Scientist: The binder covers a patch of loops and helices on an HNH nuclease domain-containing protein from the Sinorhizobium/Ensifer group.

The target is: MRHYNGRCVVSNFAVAEVLEAAHIVPFSEDTQLRDDPRNGLLLRRDLHSLFDALMLSIHHKTGQLHVAPVLDNSPYSKLKGKVIRHFADRQLLKTHFQVFANKWSMEL

The starting nanobody, numbered sequentially rather than by an antibody scheme, is: QVQLVESGGGLVQAGGSLRLSCGASGTIDLILRMGWYRQASGKQRELVASINVLRRPDYADSVKGRFTISRDNAKNTVYLQMNSLKPEDTAVYYCKAIVVQSLEEYDYWGQGTQVTVSS

Computed backbone of the complex, before any changes:
């Protein structure tokens, strides 16, 4: 949370009551991995839920937000392509993005 | 699914060194943590050293300063450099990996490699 100045990396919302630390990959009781900012993103609750459900992902090289096709008729579709500033590890983001892309049959 | 293959065990005199390797193959999206456990005859299996995907190590107190764990994420391989070996380090050393497959976690174990330290 502190590395992100109390703001959602996607929406820039700063209302702490609706912000959550999202983990990019599971941490298997590894407190070092749980607490490392390179495995985390600060997200508004609804965006956190979509990220965990593989309906949002961040490309590891470009930083661009990808949105699943199932959300094309939602307000979330307007987030497509937004460049996200983050401190996350590229390999962890790559893992999340690869699983996301495979789920929706998208190009890697 | 995932196979862990250990190598580098053997017989060594006290004060000597060995290097263990464990390579992981199979369906792997990411390895969250790899490490080494050991089981001496008549004792319970204990953690020796492990290292997470971000290369943060954890060591048993009994091996700190003597053993060094490292990993090569590109090769899905973990290494344990064991220096200043003592007879009490004699055990079967097992590789363990915690693997992500479709963002689900799974534990895998190797078959073990014998390390014997003679006095």
């Amino acid at each position: 949370m502190r590395h992100y100045n109390g703001r959602c990396v996607v929406s820039n919302f700063a209302v702490a009551e609706v912000l959550e630390a999202a983990h990019i990959v599971p941490f298997s009781e590894d407190t070092q991995l749980r607490d490392d900012p390179r495995n985390g993103l600060l997200l508004r609750r609804d965006l956190h839920s979509l990220f965990d459900a593989l309906m949002l992902s961040i490309h590891h090289k470009t930083g661009q937000l990808h949105v699943a096709p199932v959300l094309d008729n939602s307000p979330y579709s307007k987030l497509k392509g937004k460049v996200i500033r983050h401190f996350a590890d590229r390999q962890l983001l790559k893992t999340h993005f690869q699983v996301f892309a495979n789920k929706w049959s998208m190009e890697l | 699914q995932v196979q862990l293959v250990e190598s580098g065990g053997g017989l060594v005199q006290a004060g000597g060194s060995l290097r263990l390797s464990c390579g992981a193959s199979g369906t792997i999206d990411l390895i969250l943590r790899m490490g080494w456990y050991r089981q001496a005859s008549g004792k319970q299996r204990e953690l020796v050293a492990s290292i997470n995907v971000l290369r943060r190590p954890d060591y048993a107190d009994s091996v700190k300063g003597r053993f060094t764990i490292s990993r090569d994420n590109a090769k899905n391989t973990v290494y344990l450099q064991m220096n200043s070996l003592k007879p009490e380090d004699t055990a079967v050393y097992y590789c363990k990996a915690i693997v992500v497959q479709s963002l689900e976690e799974y534990d895998y174990w190797g078959q073990g490699t014998q390390v014997t330290v003679s006095s």

Colleague: The structures and outcomes are all computed, not measured. Each trial is compared with the working design, the best one so far.

Scientist: Do the binder swaps L30S, L54I and V100A together weaken predicted binding?

Colleague: Yes, the model no longer places the binder reliably. Leu30 in CDR1 had rested on the target's Val25, Gln91 and Leu92, and Leu54 in CDR2 on its Leu33, Asp36, Arg38, Asp89 and Leu92. Val100 only grazed the target. Disturbed packing is plausible, but no swap is isolated.

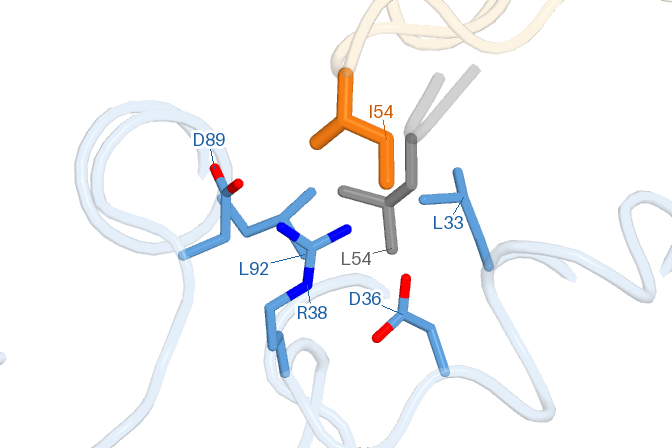
L54I beside target Leu33, Asp36, Arg38, Asp89 and Leu92, with the old side chain gray, the new orange and the target blue. Each close-up shows one of several predicted models, with close polar atoms joined by dashes; the text counts only contacts that most of the models share.

Scientist: What happens to affinity with R33F and L103A?

Colleague: Predicted affinity falls, and the pose is uncertain. Phenylalanine cannot replace Arg33's salt bridge to target Asp30, and alanine trims a CDR3 leucine that touched target Leu54 and Val99. Either could matter.

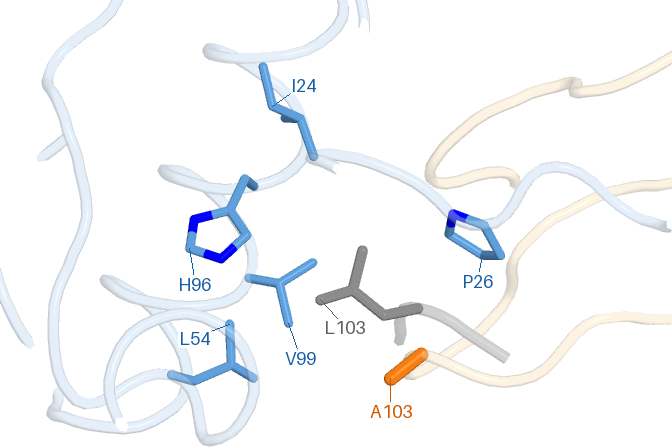
L103A laid onto the earlier pose, near target Pro26, Leu54 and Val99.

Scientist: Do D29S, L30W and E105R leave the target more firmly bound?

Colleague: No, less firmly in the prediction, with no dependable pose. Asp29 made little contact, but tryptophan greatly enlarges position 30, and arginine reverses the charge of CDR3's Glu105, which hydrogen-bonded to target Ser28. Their effects can't be separated.

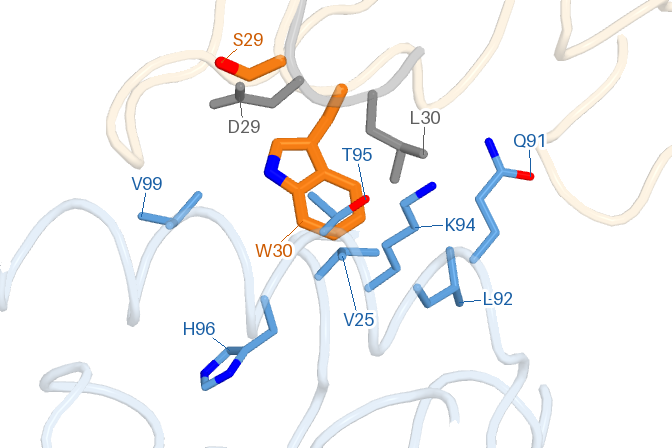
L30W and D29S laid onto the earlier pose, near target Val25, Gln91, Leu92 and Thr95.

Scientist: Is I98L an upgrade?

Colleague: No, a predicted downgrade. Ile98 in CDR3 lay against target Ser28, while the leucine variant has no settled placement. Side-chain branching may matter here.

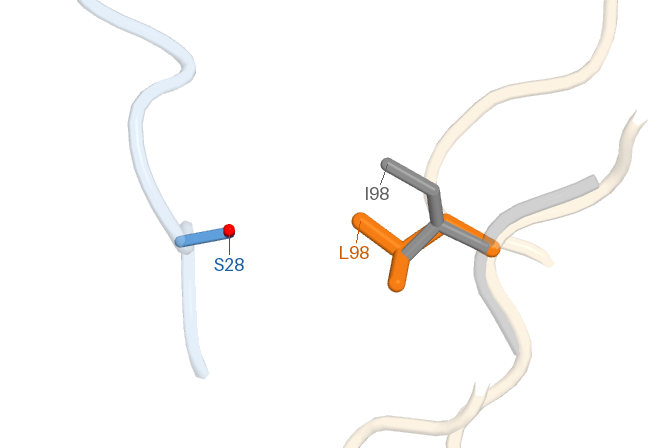
I98L beside target Ser28.

Scientist: Does L32I retain, exceed or fall short of the working design's binding?

Colleague: It exceeds it in the model and is carried forward. This CDR1 position trades the target's Val25 and Pro26 for its Phe27, whose ring may suit isoleucine's shape.

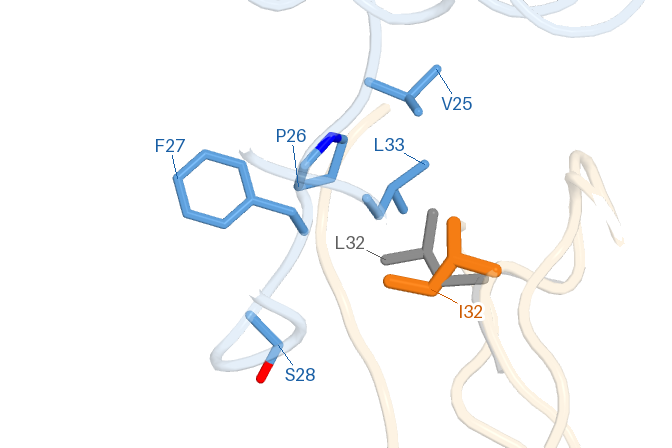
L32I near target Val25, Pro26 and Phe27.

Scientist: Are I32Y, V53S and E105M together a gain, a loss or neutral?

Colleague: A large predicted loss, without a trustworthy pose. Tyrosine adds bulk beside target Phe27, serine puts a polar group where Val53 met target Leu33 and Leu92, and methionine cannot make Glu105's side-chain hydrogen bonds. Any might contribute.

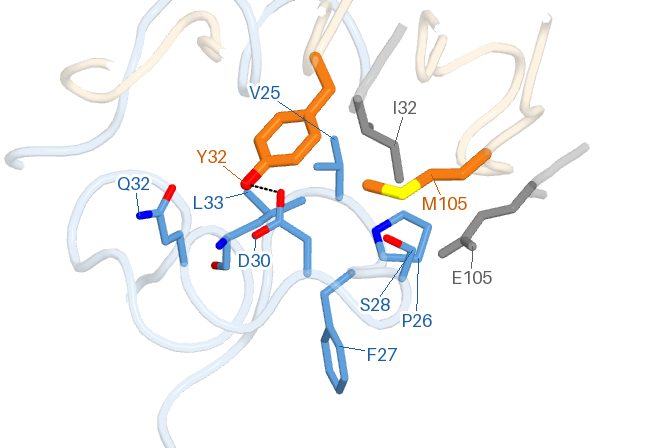
E105M and I32Y near target Pro26, Phe27 and Ser28.

Scientist: Does V100W weaken binding?

Colleague: No, predicted binding looks unaffected, so the working design stays. From CDR3, tryptophan reaches target Val25 and Thr95 as well as valine's partner, Pro26. Losses elsewhere, including Ile32's contact with target Phe27, may offset that.

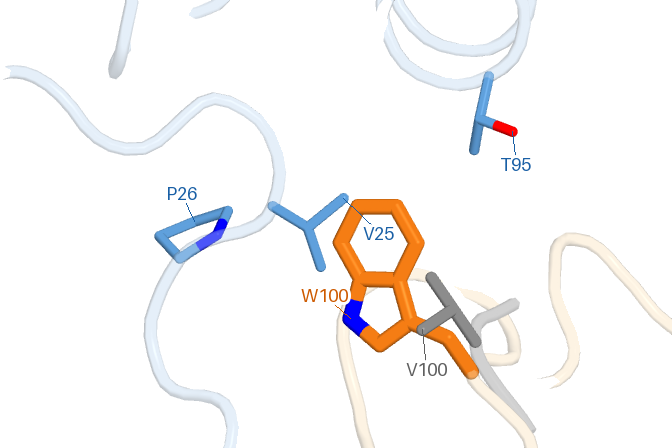
V100W beside target Val25, Pro26 and Thr95.

Scientist: What does L30F do to affinity?

Colleague: Predicted affinity falls sharply. Leucine fitted against target Val25, Gln91 and Thr95, whereas phenylalanine yields no reliable pose. Since the serine and tryptophan variants also fared worse, this site may want a medium-sized aliphatic group.

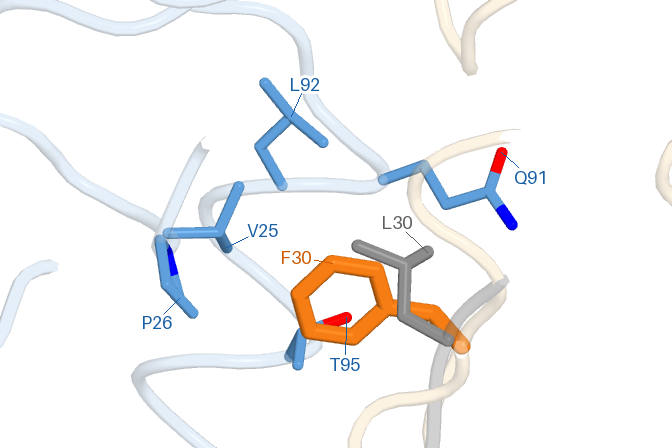
L30F laid onto the earlier pose, near target Val25, Gln91 and Thr95.

Scientist: Is the target held more firmly with P57T and V100W?

Colleague: Yes, more firmly in the prediction, and both swaps stay. Trp100 again covers target Val25, Pro26 and Thr95. Pro57 had no steady contact, and threonine just brushes target Gln32. Because V100W alone was neutral, P57T seems to matter, alone or in combination, perhaps by freeing the CDR2 backbone.

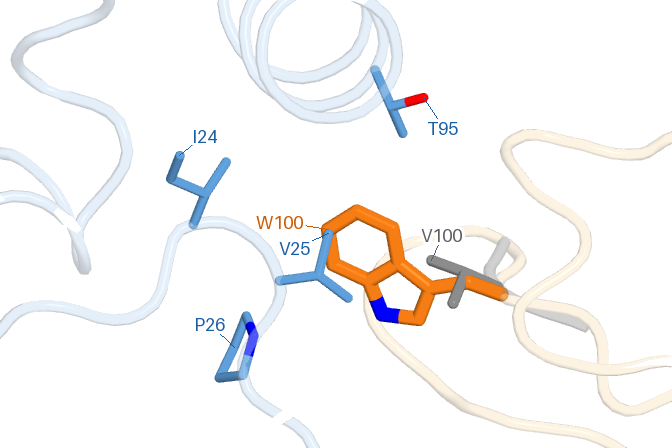
V100W among target Ile24, Val25, Pro26 and Thr95.

Scientist: Is the combination of R56N, D58R and L103M an upgrade?

Colleague: Yes, a predicted upgrade, and all three enter the working design. Asn56 still touches target Gln32, giving up arginine's salt bridge to target Asp36 but also its closeness to the positive target Arg38. Position 58, previously without steady contact, now hydrogen-bonds to target Thr31 and Gln32. Met103 touches target Leu54 more lightly than leucine did. The CDR2 changes look helpful, though none can be credited individually.

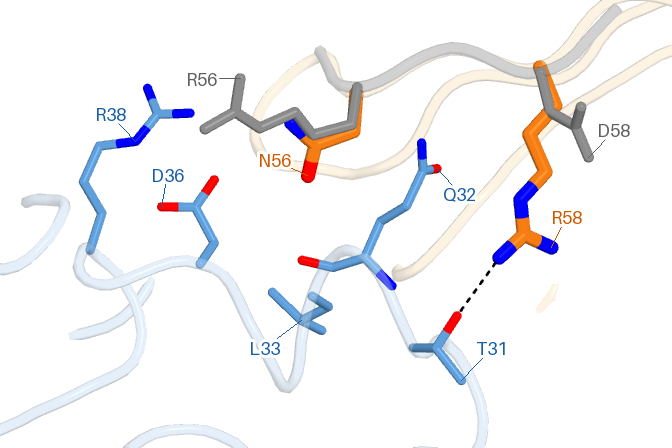
R56N and D58R near target Thr31, Gln32, Asp36 and Arg38.

Scientist: How does Y106F compare with the working design?

Colleague: It retains the predicted binding and isn't adopted. Neither ring contacts the target steadily from this CDR3 position, so the hydroxyl seems dispensable.

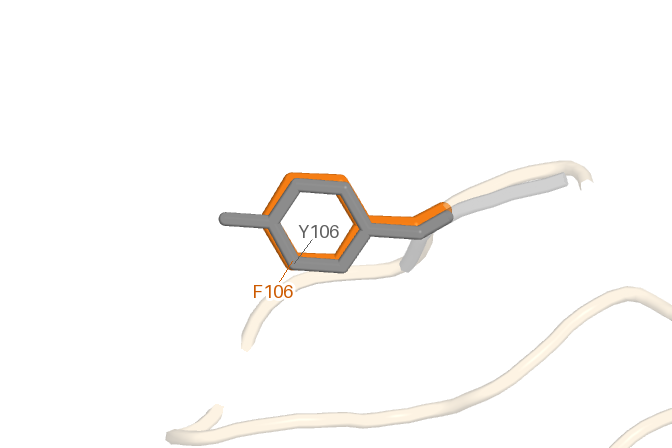
Y106F, with no target residue close enough to be drawn.

Scientist: Would you label E105G a gain, a loss or neutral?

Colleague: A predicted gain, and it is kept. Glutamate's hydrogen bond to target Ser28 goes, and glycine only skims target Phe27. But the binder's Ile32, Ile98 and Trp100 all gain contact with that ring, suggesting that removing the side chain lets them close around it.

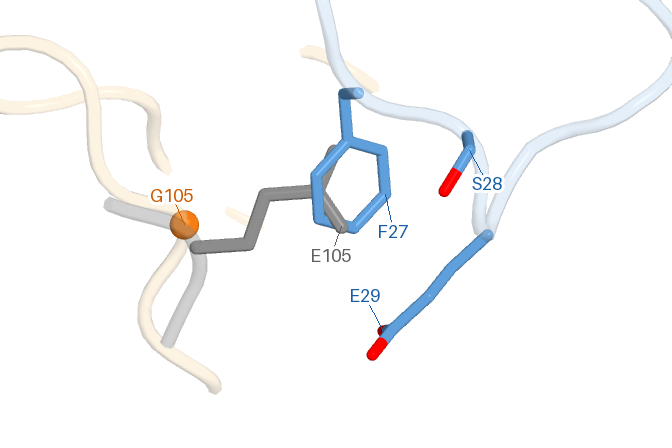
E105G near target Phe27, Ser28 and Glu29.

Scientist: Do R33H and N56T weaken binding?

Colleague: Yes, greatly, according to the model. Arg33 had a salt bridge to target Asp30 and a hydrogen bond to target Gln32. The shorter, mostly uncharged histidine instead bonds to Asp30's backbone and touches target Thr31. Thr56 keeps asparagine's contact with Gln32, so I suspect position 33, though this pair can't prove it.

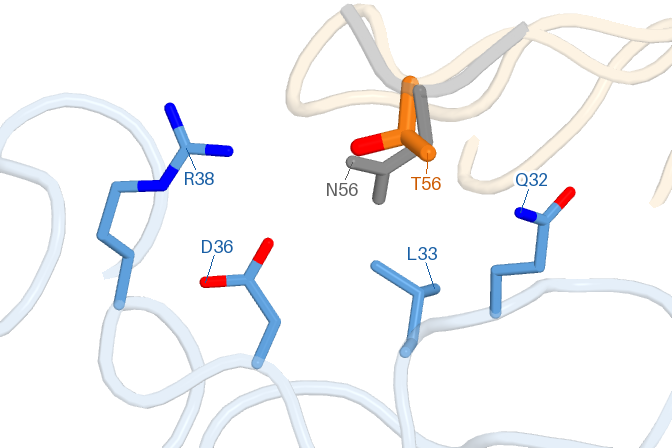
N56T near target Gln32, Leu33, Asp36 and Arg38.

Scientist: What happens to affinity with R33K?

Colleague: Predicted affinity drops steeply. Lysine keeps the salt bridge to target Asp30 but loses the hydrogen bond to target Gln32, and Trp100 leaves target Phe27. Charge alone seems insufficient, probably because arginine's broad guanidinium group can serve both partners.

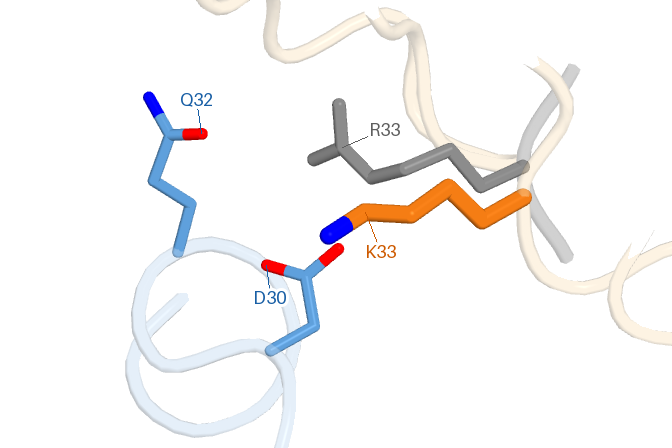
R33K beside target Asp30 and Gln32.

Scientist: Does N52S give a firmer hold?

Colleague: No, the modelled hold is less firm. Asn52 in CDR2 lightly touched target Asp30, Gln32 and Leu33. Serine makes no steady contact, and neighboring Val53 loses target Leu92. Asparagine may help position the loop.

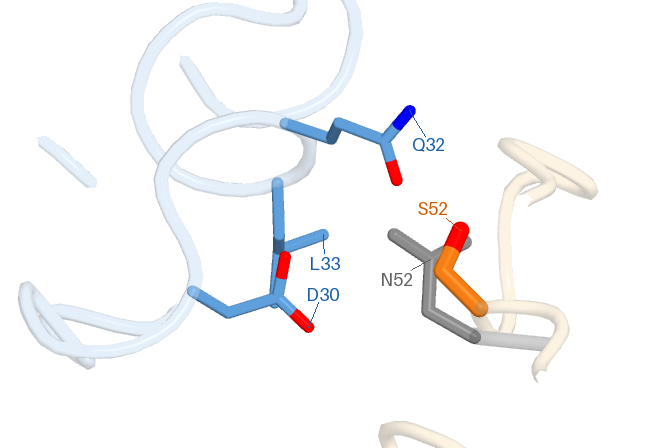
N52S near target Asp30, Gln32 and Leu33.

Scientist: Is L54Y an upgrade?

Colleague: No, a large predicted downgrade, leaving the pose in doubt. The binder's Leu54 nestled among target Leu33, Asp36, Arg38, Asp89 and Leu92, with its backbone hydrogen-bonded to Arg38. Tyrosine may be too big, and the earlier isoleucine variant hints that shape counts too.

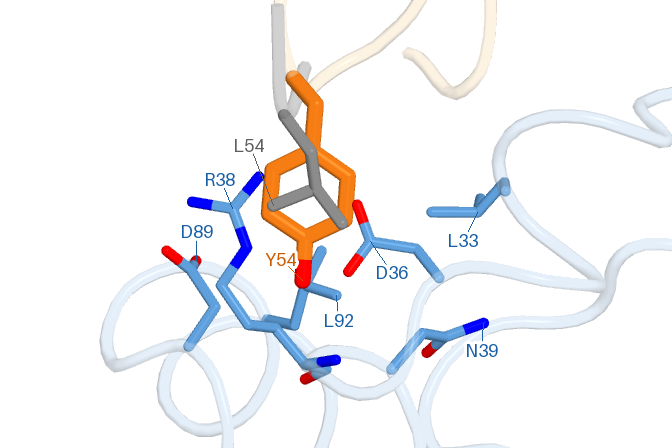
L54Y among target Leu33, Asp36, Arg38, Asp89 and Leu92.

Scientist: Does G105N retain, exceed or fall short of the working design's binding?

Colleague: It falls far short in the prediction. Asparagine presses on target Phe27, which glycine only grazed, while Trp100 loses that ring and Met103 loses target Pro26. As with glutamate, a side chain here seems to hinder better packing.

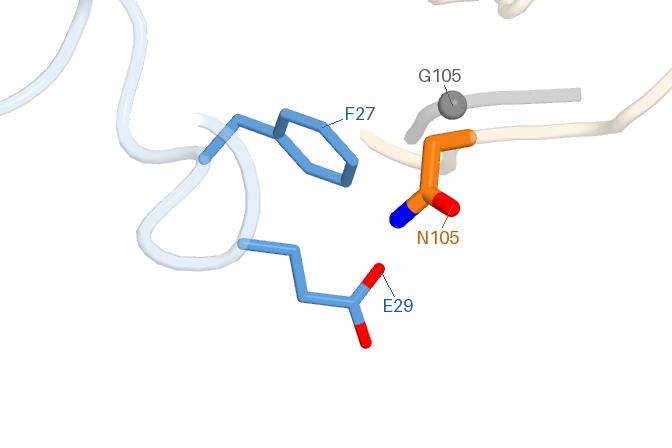
G105N near target Phe27 and Glu29.

Scientist: Are R33K and N56G together a gain, a loss or neutral?

Colleague: A large predicted loss. Lysine again pairs with target Asp30 without bonding to target Gln32, and Gly56 keeps little of asparagine's contact with Gln32. R33K alone already lost heavily, so glycine offers no rescue, and its own effect is unclear.

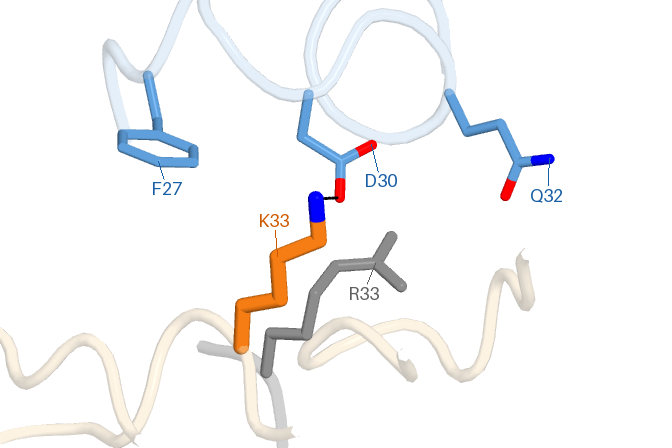
R33K near target Phe27, Asp30 and Gln32.

Scientist: Which design comes out best?

Colleague: The one carrying L32I, R56N, P57T, D58R, V100W, L103M and E105G. It is predicted to bind far better than the start, with a confidently modelled interface.

Its sequence is: QVQLVESGGGLVQAGGSLRLSCGASGTIDLIIRMGWYRQASGKQRELVASINVLRNTRYADSVKGRFTISRDNAKNTVYLQMNSLKPEDTAVYYCKAIVWQSMEGYDYWGQGTQVTVSS

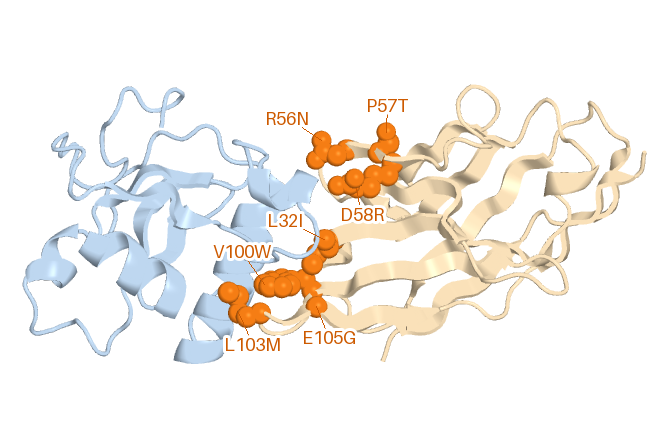
The final complex, with the target pale blue, the binder pale orange and side chains that differ from the start as orange spheres.

Scientist: What does this target want from a binder?

Colleague: The predictions favor hydrophobic cover for the target's Val25, Pro26 and Phe27, supplied here by Ile32, Ile98, Trp100 and Met103, with glycine at 105 apparently making room. They favor leucine at binder positions 30 and 54, which join Val53 around target Leu92. On the polar side, they favor arginine at 33 to engage target Asp30 and Gln32, supported by Asn52, while Asn56, Thr57 and Arg58 also meet Gln32. They disfavor aromatic rings at 30 or 54, leucine at 32 or 98, serine at 52, lysine at 33, and glutamate or asparagine at 105.